The target was small ribosomal subunit protein uS8 from Candidatus Liptonbacteria, possibly represented by a single domain.

Target sequence: MYYDLLARIQNAERAGKESVIGRFSKLSFAVARILKDEGYVGEVHKKSVGKLDHIEIRLLKGAKARAITGFKIISKPSRRLYVTAQNLRSVRQGHGTAVISTSKGVMTGKEAKKNNIGGEYLFEVW

The starting design was a 66-residue helical minibinder: MSREEKERRAKRLAERLGELLMRSALSEDEYADGFRALFQVRDAAKETGDYETAIRLFERLIRRYQ

Here is the predicted structure of the unmutated complex.
């Protein structure tokens, strides 16, 4: 589940590691790619050995890296939470990112609002 | 042994190591560290063409996790 992936990225950044290895899923890979596009991480690769699939996430280095300061899981298996495009609001006054699972794919809250589409509110990162 | 034969052996050992890591009672951090080591050895061998070193390192890792 991508919850562990977010925590692992945050911890690895604080420890100065070059990369994070996690288990592959389509959802985790989509989440990682959004984090790359938003500047929180570097390159994201699927890595496999035999039938065992993993995600490798390169971490950004330097003062300009947008490190993950925190995150909040919103929708959980125990209680799914949804949002309309109209009810999407900025995260941390524009300094963070909401991640939404929509019928058109996993995207940022800003992109979901631009496309006037709602969905499952996965998490916020800052 | 030819480079091609060494390459094939290294690949089989990498798969064996991966299966061993999956069966082991490891924490999530230990699991990630094991696969990071696996991919580092594999990637270095691909980059340098030195499959003899990869075989030796994979055999050491397999012994560690048995």
């Amino acid at each position: 589940m991508y919850y562990d992936l977010l925590a692992r990225i945050q911890n690895a950044e604080r420890a100065g590691k070059e990369s994070v290895i996690g288990r592959f899923s389509k959802l985790s890979f989509a989440v990682a790619r959004i984090l790359k596009d938003e500047g929180y991480v570097g390159e994201v690769h699927k890595k496999s050995v035999g039938k065992l699939d993993h995600i490798e996430i390169r971490l950004l280095k330097g003062a300009k890296a947008r490190a993950i300061t925190g995150f909040k899981i919103i929708s959980k298996p125990s209680r799914r939470l949804y949002v309309t495009a109209q009810n999407l609001r900025s995260v941390r006054q524009g300094h963070g990112t909401a991640v939404i699972s929509t019928s058109k794919g996993v995207m940022t809250g800003k992109e979901a609002k631009k496309n006037n589409i709602g969905g499952e509110y996965l998490f916020e990162v800052w | 042994m030819s480079r091609e034969e060494k390459e094939r052996r290294a690949k089989r050992l990498a798969e064996r190591l991966g299966e061993l890591l999956m069966r082991s009672a490891l924490s999530e951090d230990e699991y990630a560290d094991g696969f990071r080591a696996l991919f580092q050895v594999r990637d270095a061998a691909k980059e340098t063409g030195d499959y003899e070193t990869a075989i030796r390192l994979f055999e050491r890792l397999i012994r560690r996790y048995q």

The target site lay mainly on beta strands, where hydrophobic I21, V49 and L52 sat alongside S19, S48 and H54, with charged R8, K17, R23, K47 and E56 nearby. The binder engaged it chiefly through helix 2, with some help from helix 1. All structures and effects on binding described here are presumably reasonable estimates from structure prediction, and none was measured. Each candidate was compared with the parent sequence, the best design at that point.

For binding to the target, M22E with A32Q was predicted to be beneficial. In binder helix 1, E22 retained the methionine's packing on target L52 while adding a salt bridge to R23 and a hydrogen bond to H54. In helix 2, A32 had only grazed the target, whereas Q32 reached target V20 and I21 and hydrogen-bonded to the I21 backbone. Either polar side chain could have offset the loss of binder Y31's contacts with target R23 and H54. Both changes were carried forward.

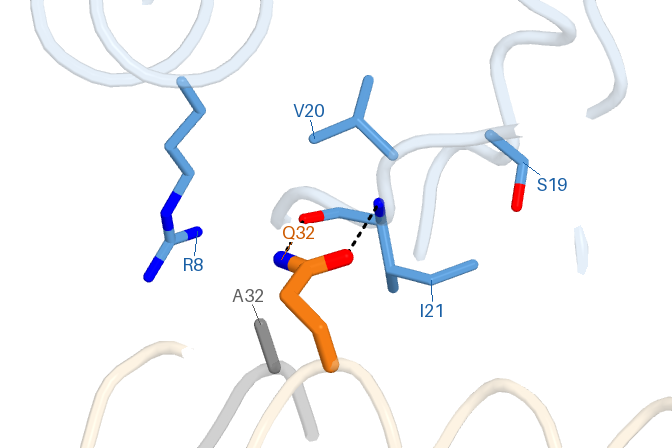
A32Q near target R8, S19, V20 and I21, with the old side chain gray, the new one orange and target residues blue. In every panel, a dashed line is a polar contact in that particular model; the discussion ignores those that don't recur across predictions.

The computed call for A14V with Q40R was that binding went up. Binder position 14, in helix 1, only brushed target V49 as either alanine or valine, and position 40, in helix 2, had no persistent contact in either form. The contacts did not explain the gain, but both changes entered the parent sequence.

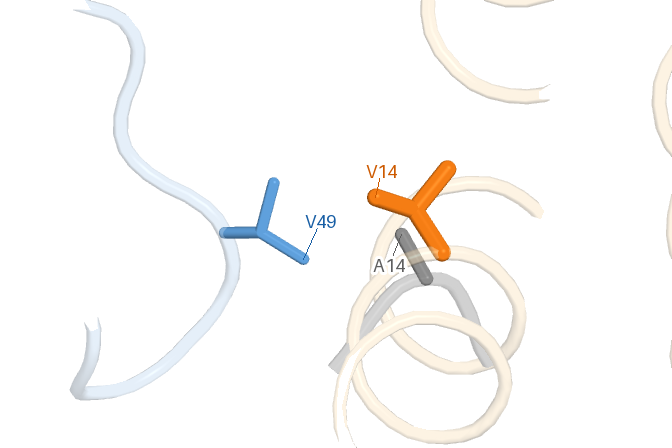
A14V beside target V49.

It seemed from the model that the E28K and F39L variant bound far less strongly than the parent sequence. In binder helix 2, E28 had formed a salt bridge with target R8, which the like-charged lysine scarcely approached. F39 had rested on target I21, K47 and V49, whereas the smaller leucine packed only against E56. Both losses plausibly contributed, and the pair was discarded.

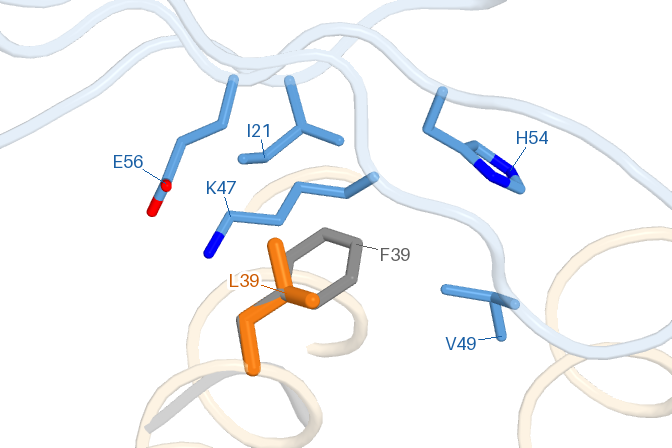
F39L among target I21, K47, V49, H54 and E56.

Given R36Q, the model expected diminished binding. R36, in binder helix 2, had lain against the like-charged target K17 and hydrogen-bonded to the S19 backbone. Glutamine left K17, kept the backbone bond, and added a bond to the S19 side chain and packing on I21. These apparently favorable contacts did not account for the decline, and arginine stayed.

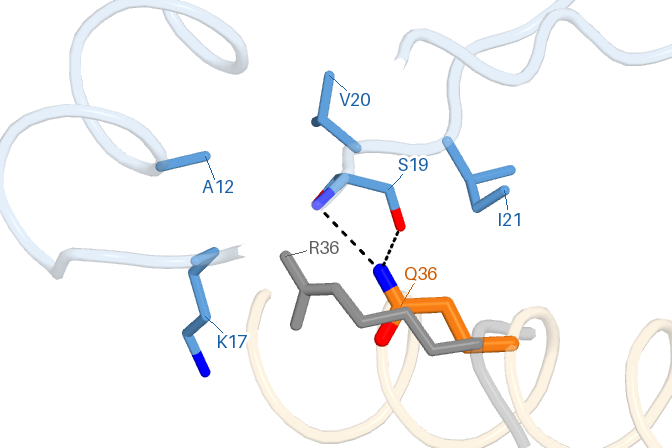
R36Q near target K17, S19, V20 and I21.

The binder with Y31F and F39N was predicted to bind less avidly than the parent sequence. Binder position 31 touched the target only lightly with either ring. At position 39, the small, polar asparagine gave up the phenylalanine's packing on target I21, K47 and V49. That loss was the likelier cause, although it was not isolated, and neither change was kept.

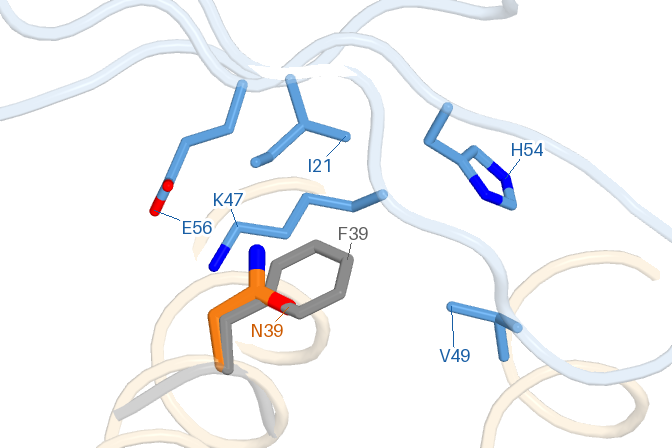
F39N among target I21, K47, V49, H54 and E56.

For binding to the target, F39Y was computed to be beneficial. Like the phenylalanine, tyrosine packed on target K47 and V49, but it exchanged I21 for S48 and H54 and formed hydrogen bonds to H54 and the K47 backbone. Binder Y31 also bonded to target H54, while binder E22 ceased to. The result suggested that this partly polar surface suited an aromatic ring bearing a hydroxyl, and Y39 was carried forward.

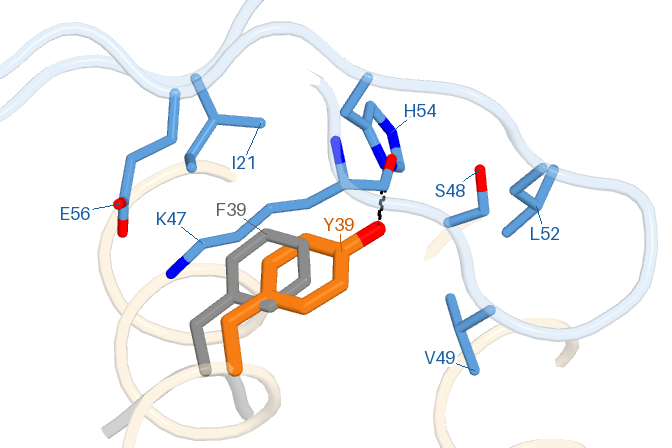
F39Y with target I21, K47, S48, V49 and H54.

The call for G18F with R36Q was that predicted binding fell sharply. In binder helix 1, G18 had only skimmed target L52, and phenylalanine now covered V49, L52 and H54. However, binder E22 and F35 lost their packing on target L52, and binder L38 lost V49, so the ring may have displaced existing contacts. Q36 lacked the arginine's bond to the target S19 backbone and had already been unfavorable alone. The parent sequence was retained.

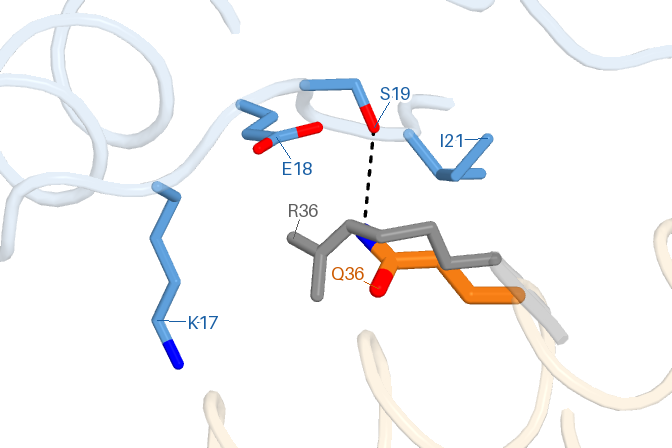
R36Q near target K17, E18, S19 and I21.

The R36L variant seemed, as modelled, to bind about as strongly as the parent sequence. Leucine replaced the arginine's hydrogen bonds to target S19 with packing on S19, I21 and E56, and binder D29 gained a salt bridge to target K17. Nonpolar contact apparently compensated for the lost bonds, but the change was not adopted at this step.

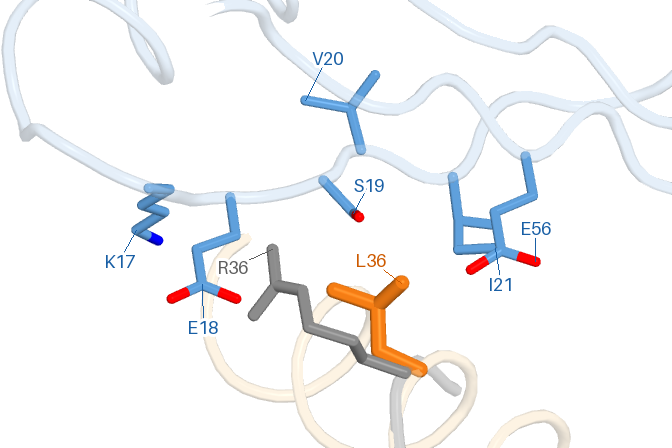
R36L near target K17, S19, I21 and E56.

Given Q32E with Y39F, the model expected greatly diminished binding. Binder E32 preserved the glutamine's contacts and even added a salt bridge to target R8. F39 still packed on the strands but lost the tyrosine's hydrogen bonds, and binder F35 slipped off target I21 and L52. Reversing the favorable F39Y change probably explained part of the drop, while the effect of E32 remained unresolved. Both were rejected.

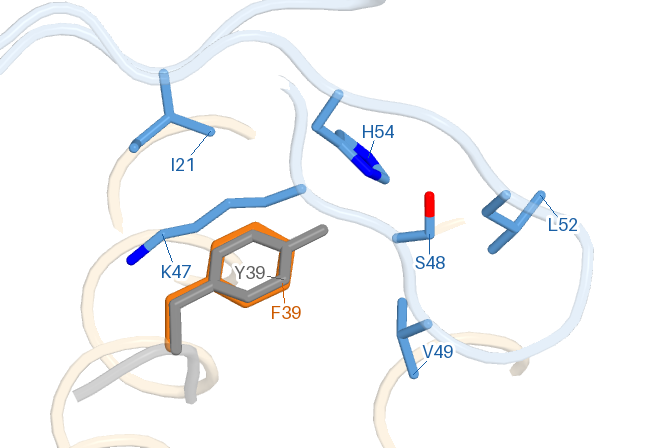
Y39F with target I21, K47, V49 and H54.

The binder with E22A and Y39W was expected to bind far less avidly than the parent sequence. Alanine removed the salt bridge to target R23 and most of the contact with L52. Tryptophan still covered target K47, S48 and V49, but made neither of the tyrosine's hydrogen bonds and no longer packed on H54. A larger ring apparently could not make up for these combined losses, and neither change was kept.

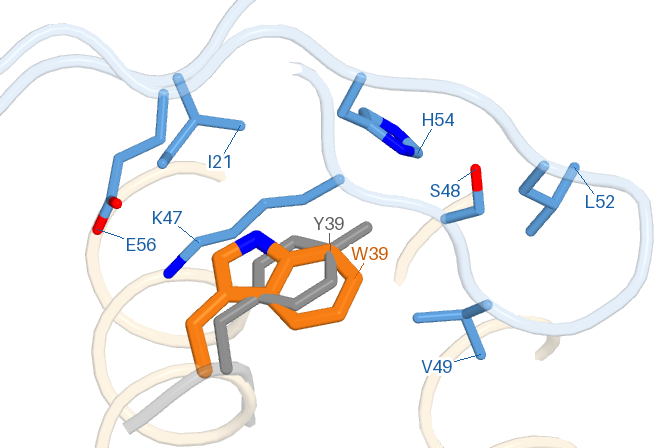
Y39W with target K47, S48, V49 and H54.

For binding to the target, R16E was predicted to be neutral. Neither side chain at this position in binder helix 1 made a lasting target contact, which probably explained why reversing the charge mattered so little. The parent sequence kept R16.

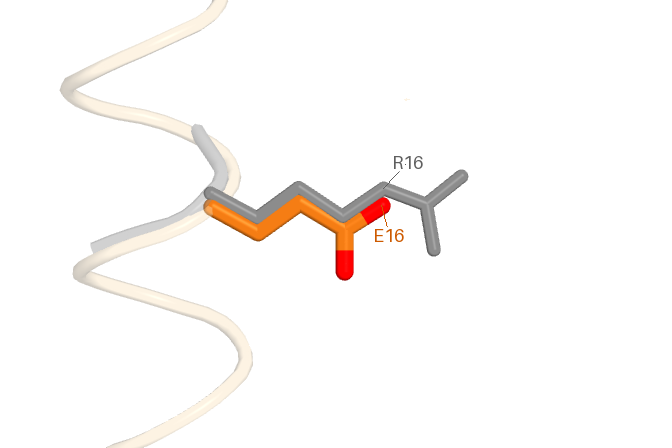
R16E, with no target residue close enough to be drawn.

The computed call for Q32W with F35T was that binding went down steeply. Binder W32 spread over target R8, I21, G22, R23 and H54 but gave up the glutamine's bond to the I21 backbone, and binder E28 lost its salt bridge to target R8. In the middle of helix 2, F35 had spanned target I21, L52 and H54, of which threonine reached only H54. Crowding near R8 and poorer hydrophobic coverage were both plausible causes, and the pair was discarded.

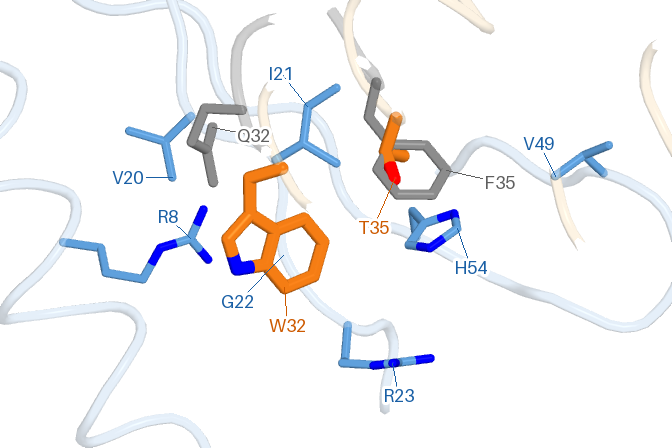
Q32W and F35T near target R8, I21, R23 and H54.

In the prediction, the R36L and R42Q variant seemed to bind more strongly than the parent sequence. Binder L36 again traded hydrogen bonds for packing on target S19, I21 and E56. Further along helix 2, Q42 preserved the arginine's bond to the target S48 backbone, while binder Y39 lost its bond to the K47 backbone. Because R36L alone had been neutral on the same parent sequence, the gain pointed to R42Q or to the combination. Less positive charge near target K47 may have helped, although the contacts did not establish this. Both changes were carried forward.

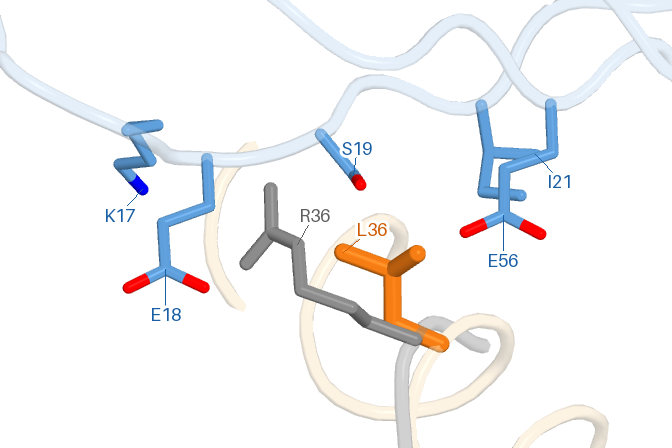
R36L beside target K17, S19, I21 and E56.

Given E28I with Y31N, the model expected diminished binding. Isoleucine could not form the glutamate's salt bridge and made only a glancing contact with target R8. The short asparagine lost the tyrosine's hydrogen bond to target H54 and found no stable replacement. Either loss could have been responsible, and the parent sequence stood.

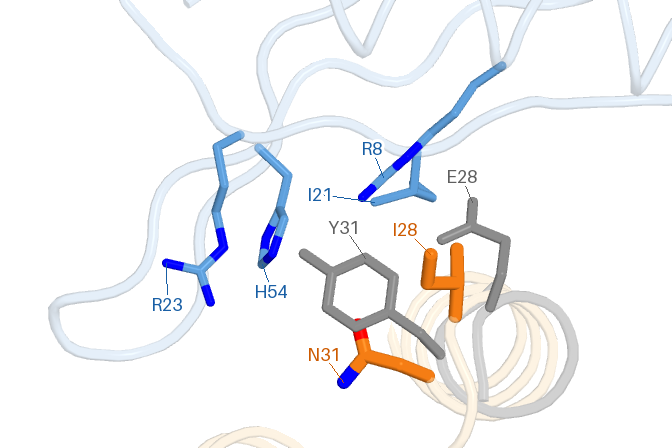
E28I and Y31N near target R8, I21, R23 and H54.

The binder with V14W and E28W was predicted to bind less avidly than the parent sequence. Binder W14 packed on target V49, as the valine had come to do, and reached nothing new. W28 lay against target R8 and I21 but lacked the salt bridge, and binder F35 shifted from target I21 to V49. Bulk at position 28 appeared a poor substitute for charge, though W14 may have contributed. Neither was adopted.

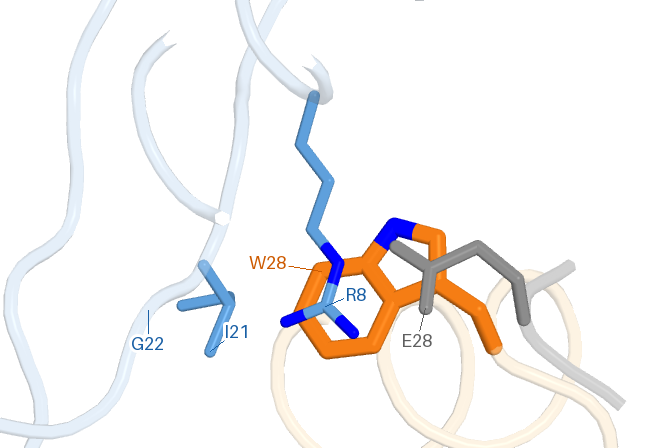
E28W beside target R8, I21 and G22.

For binding to the target, E22Y with Y39A was computed to be highly detrimental. Binder Y22 maintained packing on target L52 but forfeited the R23 salt bridge. Alanine at position 39 abandoned the tyrosine's broad packing across the strands and its bond to target H54, leaving a faint contact with V49. New packing by binder Y31 on target I21 and L52 apparently fell short of compensating, and both changes were rejected.

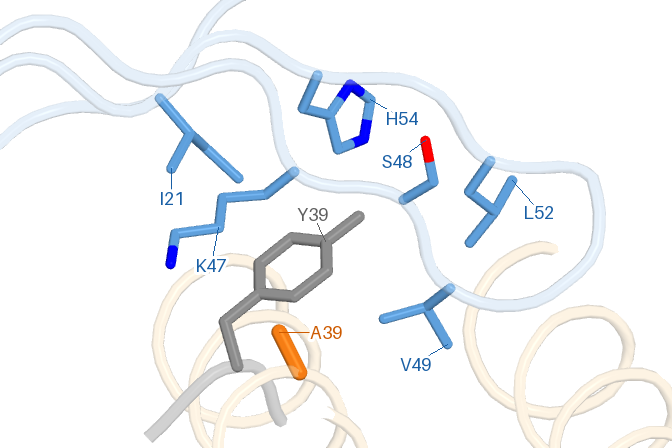
Y39A with target I21, K47, S48, V49 and H54.

The call for E19N with Y31W was that predicted binding stayed flat. Position 19, in binder helix 1, remained at the fringe of target L52. Binder W31 exchanged the tyrosine's hydrogen bond to target H54 for packing on I21 and H54, suggesting that this bond was replaceable. The parent sequence was unchanged.

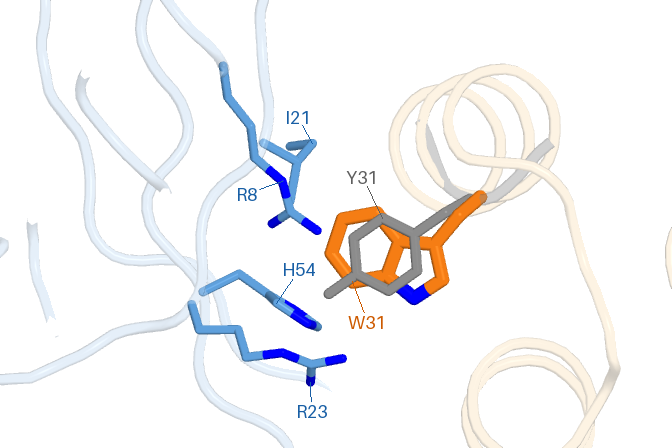
Y31W near target R8, I21, R23 and H54.

The best design overall was the candidate that introduced R36L and R42Q, which also carried A14V, M22E, A32Q, F39Y and Q40R. It had a confidently modelled interface and was predicted to bind far better than the starting design.

Final sequence: MSREEKERRAKRLVERLGELLERSALSEDEYQDGFLALYRVQDAAKETGDYETAIRLFERLIRRYQ

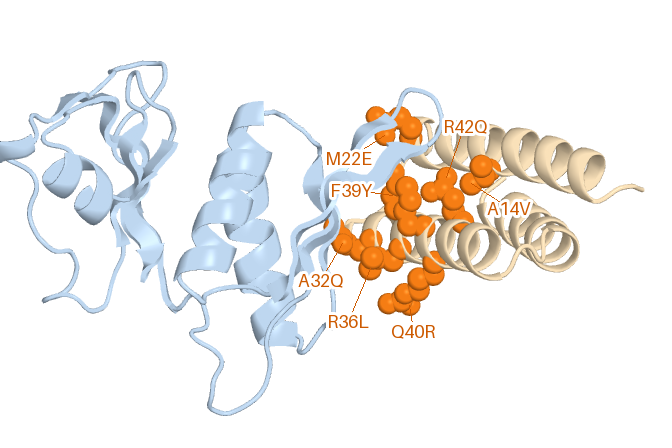
The whole final complex, with the target pale blue, the binder pale orange and side chains that differ from the start shown as orange spheres.

Overall, the predictions favored a binder that covered target I21, V49, L52 and H54 with well-fitted, largely hydrophobic side chains. The clearest preference was for tyrosine at binder position 39, where it combined strand packing with a hydrogen bond to target H54. Binder F35, supported by V14 and L38, supplied further nonpolar coverage. Position 31 accommodated tyrosine or tryptophan, and position 36 accepted leucine or arginine, with glutamine disfavored.

Around this core, the favored designs paired binder acids with target bases: E22 with R23, E28 with R8, D29 with K17 and D43 with K47. Neutral glutamines at binder positions 32 and 42 bonded to the target backbone at I21 and S48. Support for these features was less direct, since they were changed only in pairs or not at all. With the same reservation, the predictions argued against removing the acid at binder position 22 or 28, shrinking F35, replacing Y39, or placing bulky rings at position 18 or 32, where new contacts came at the expense of established ones.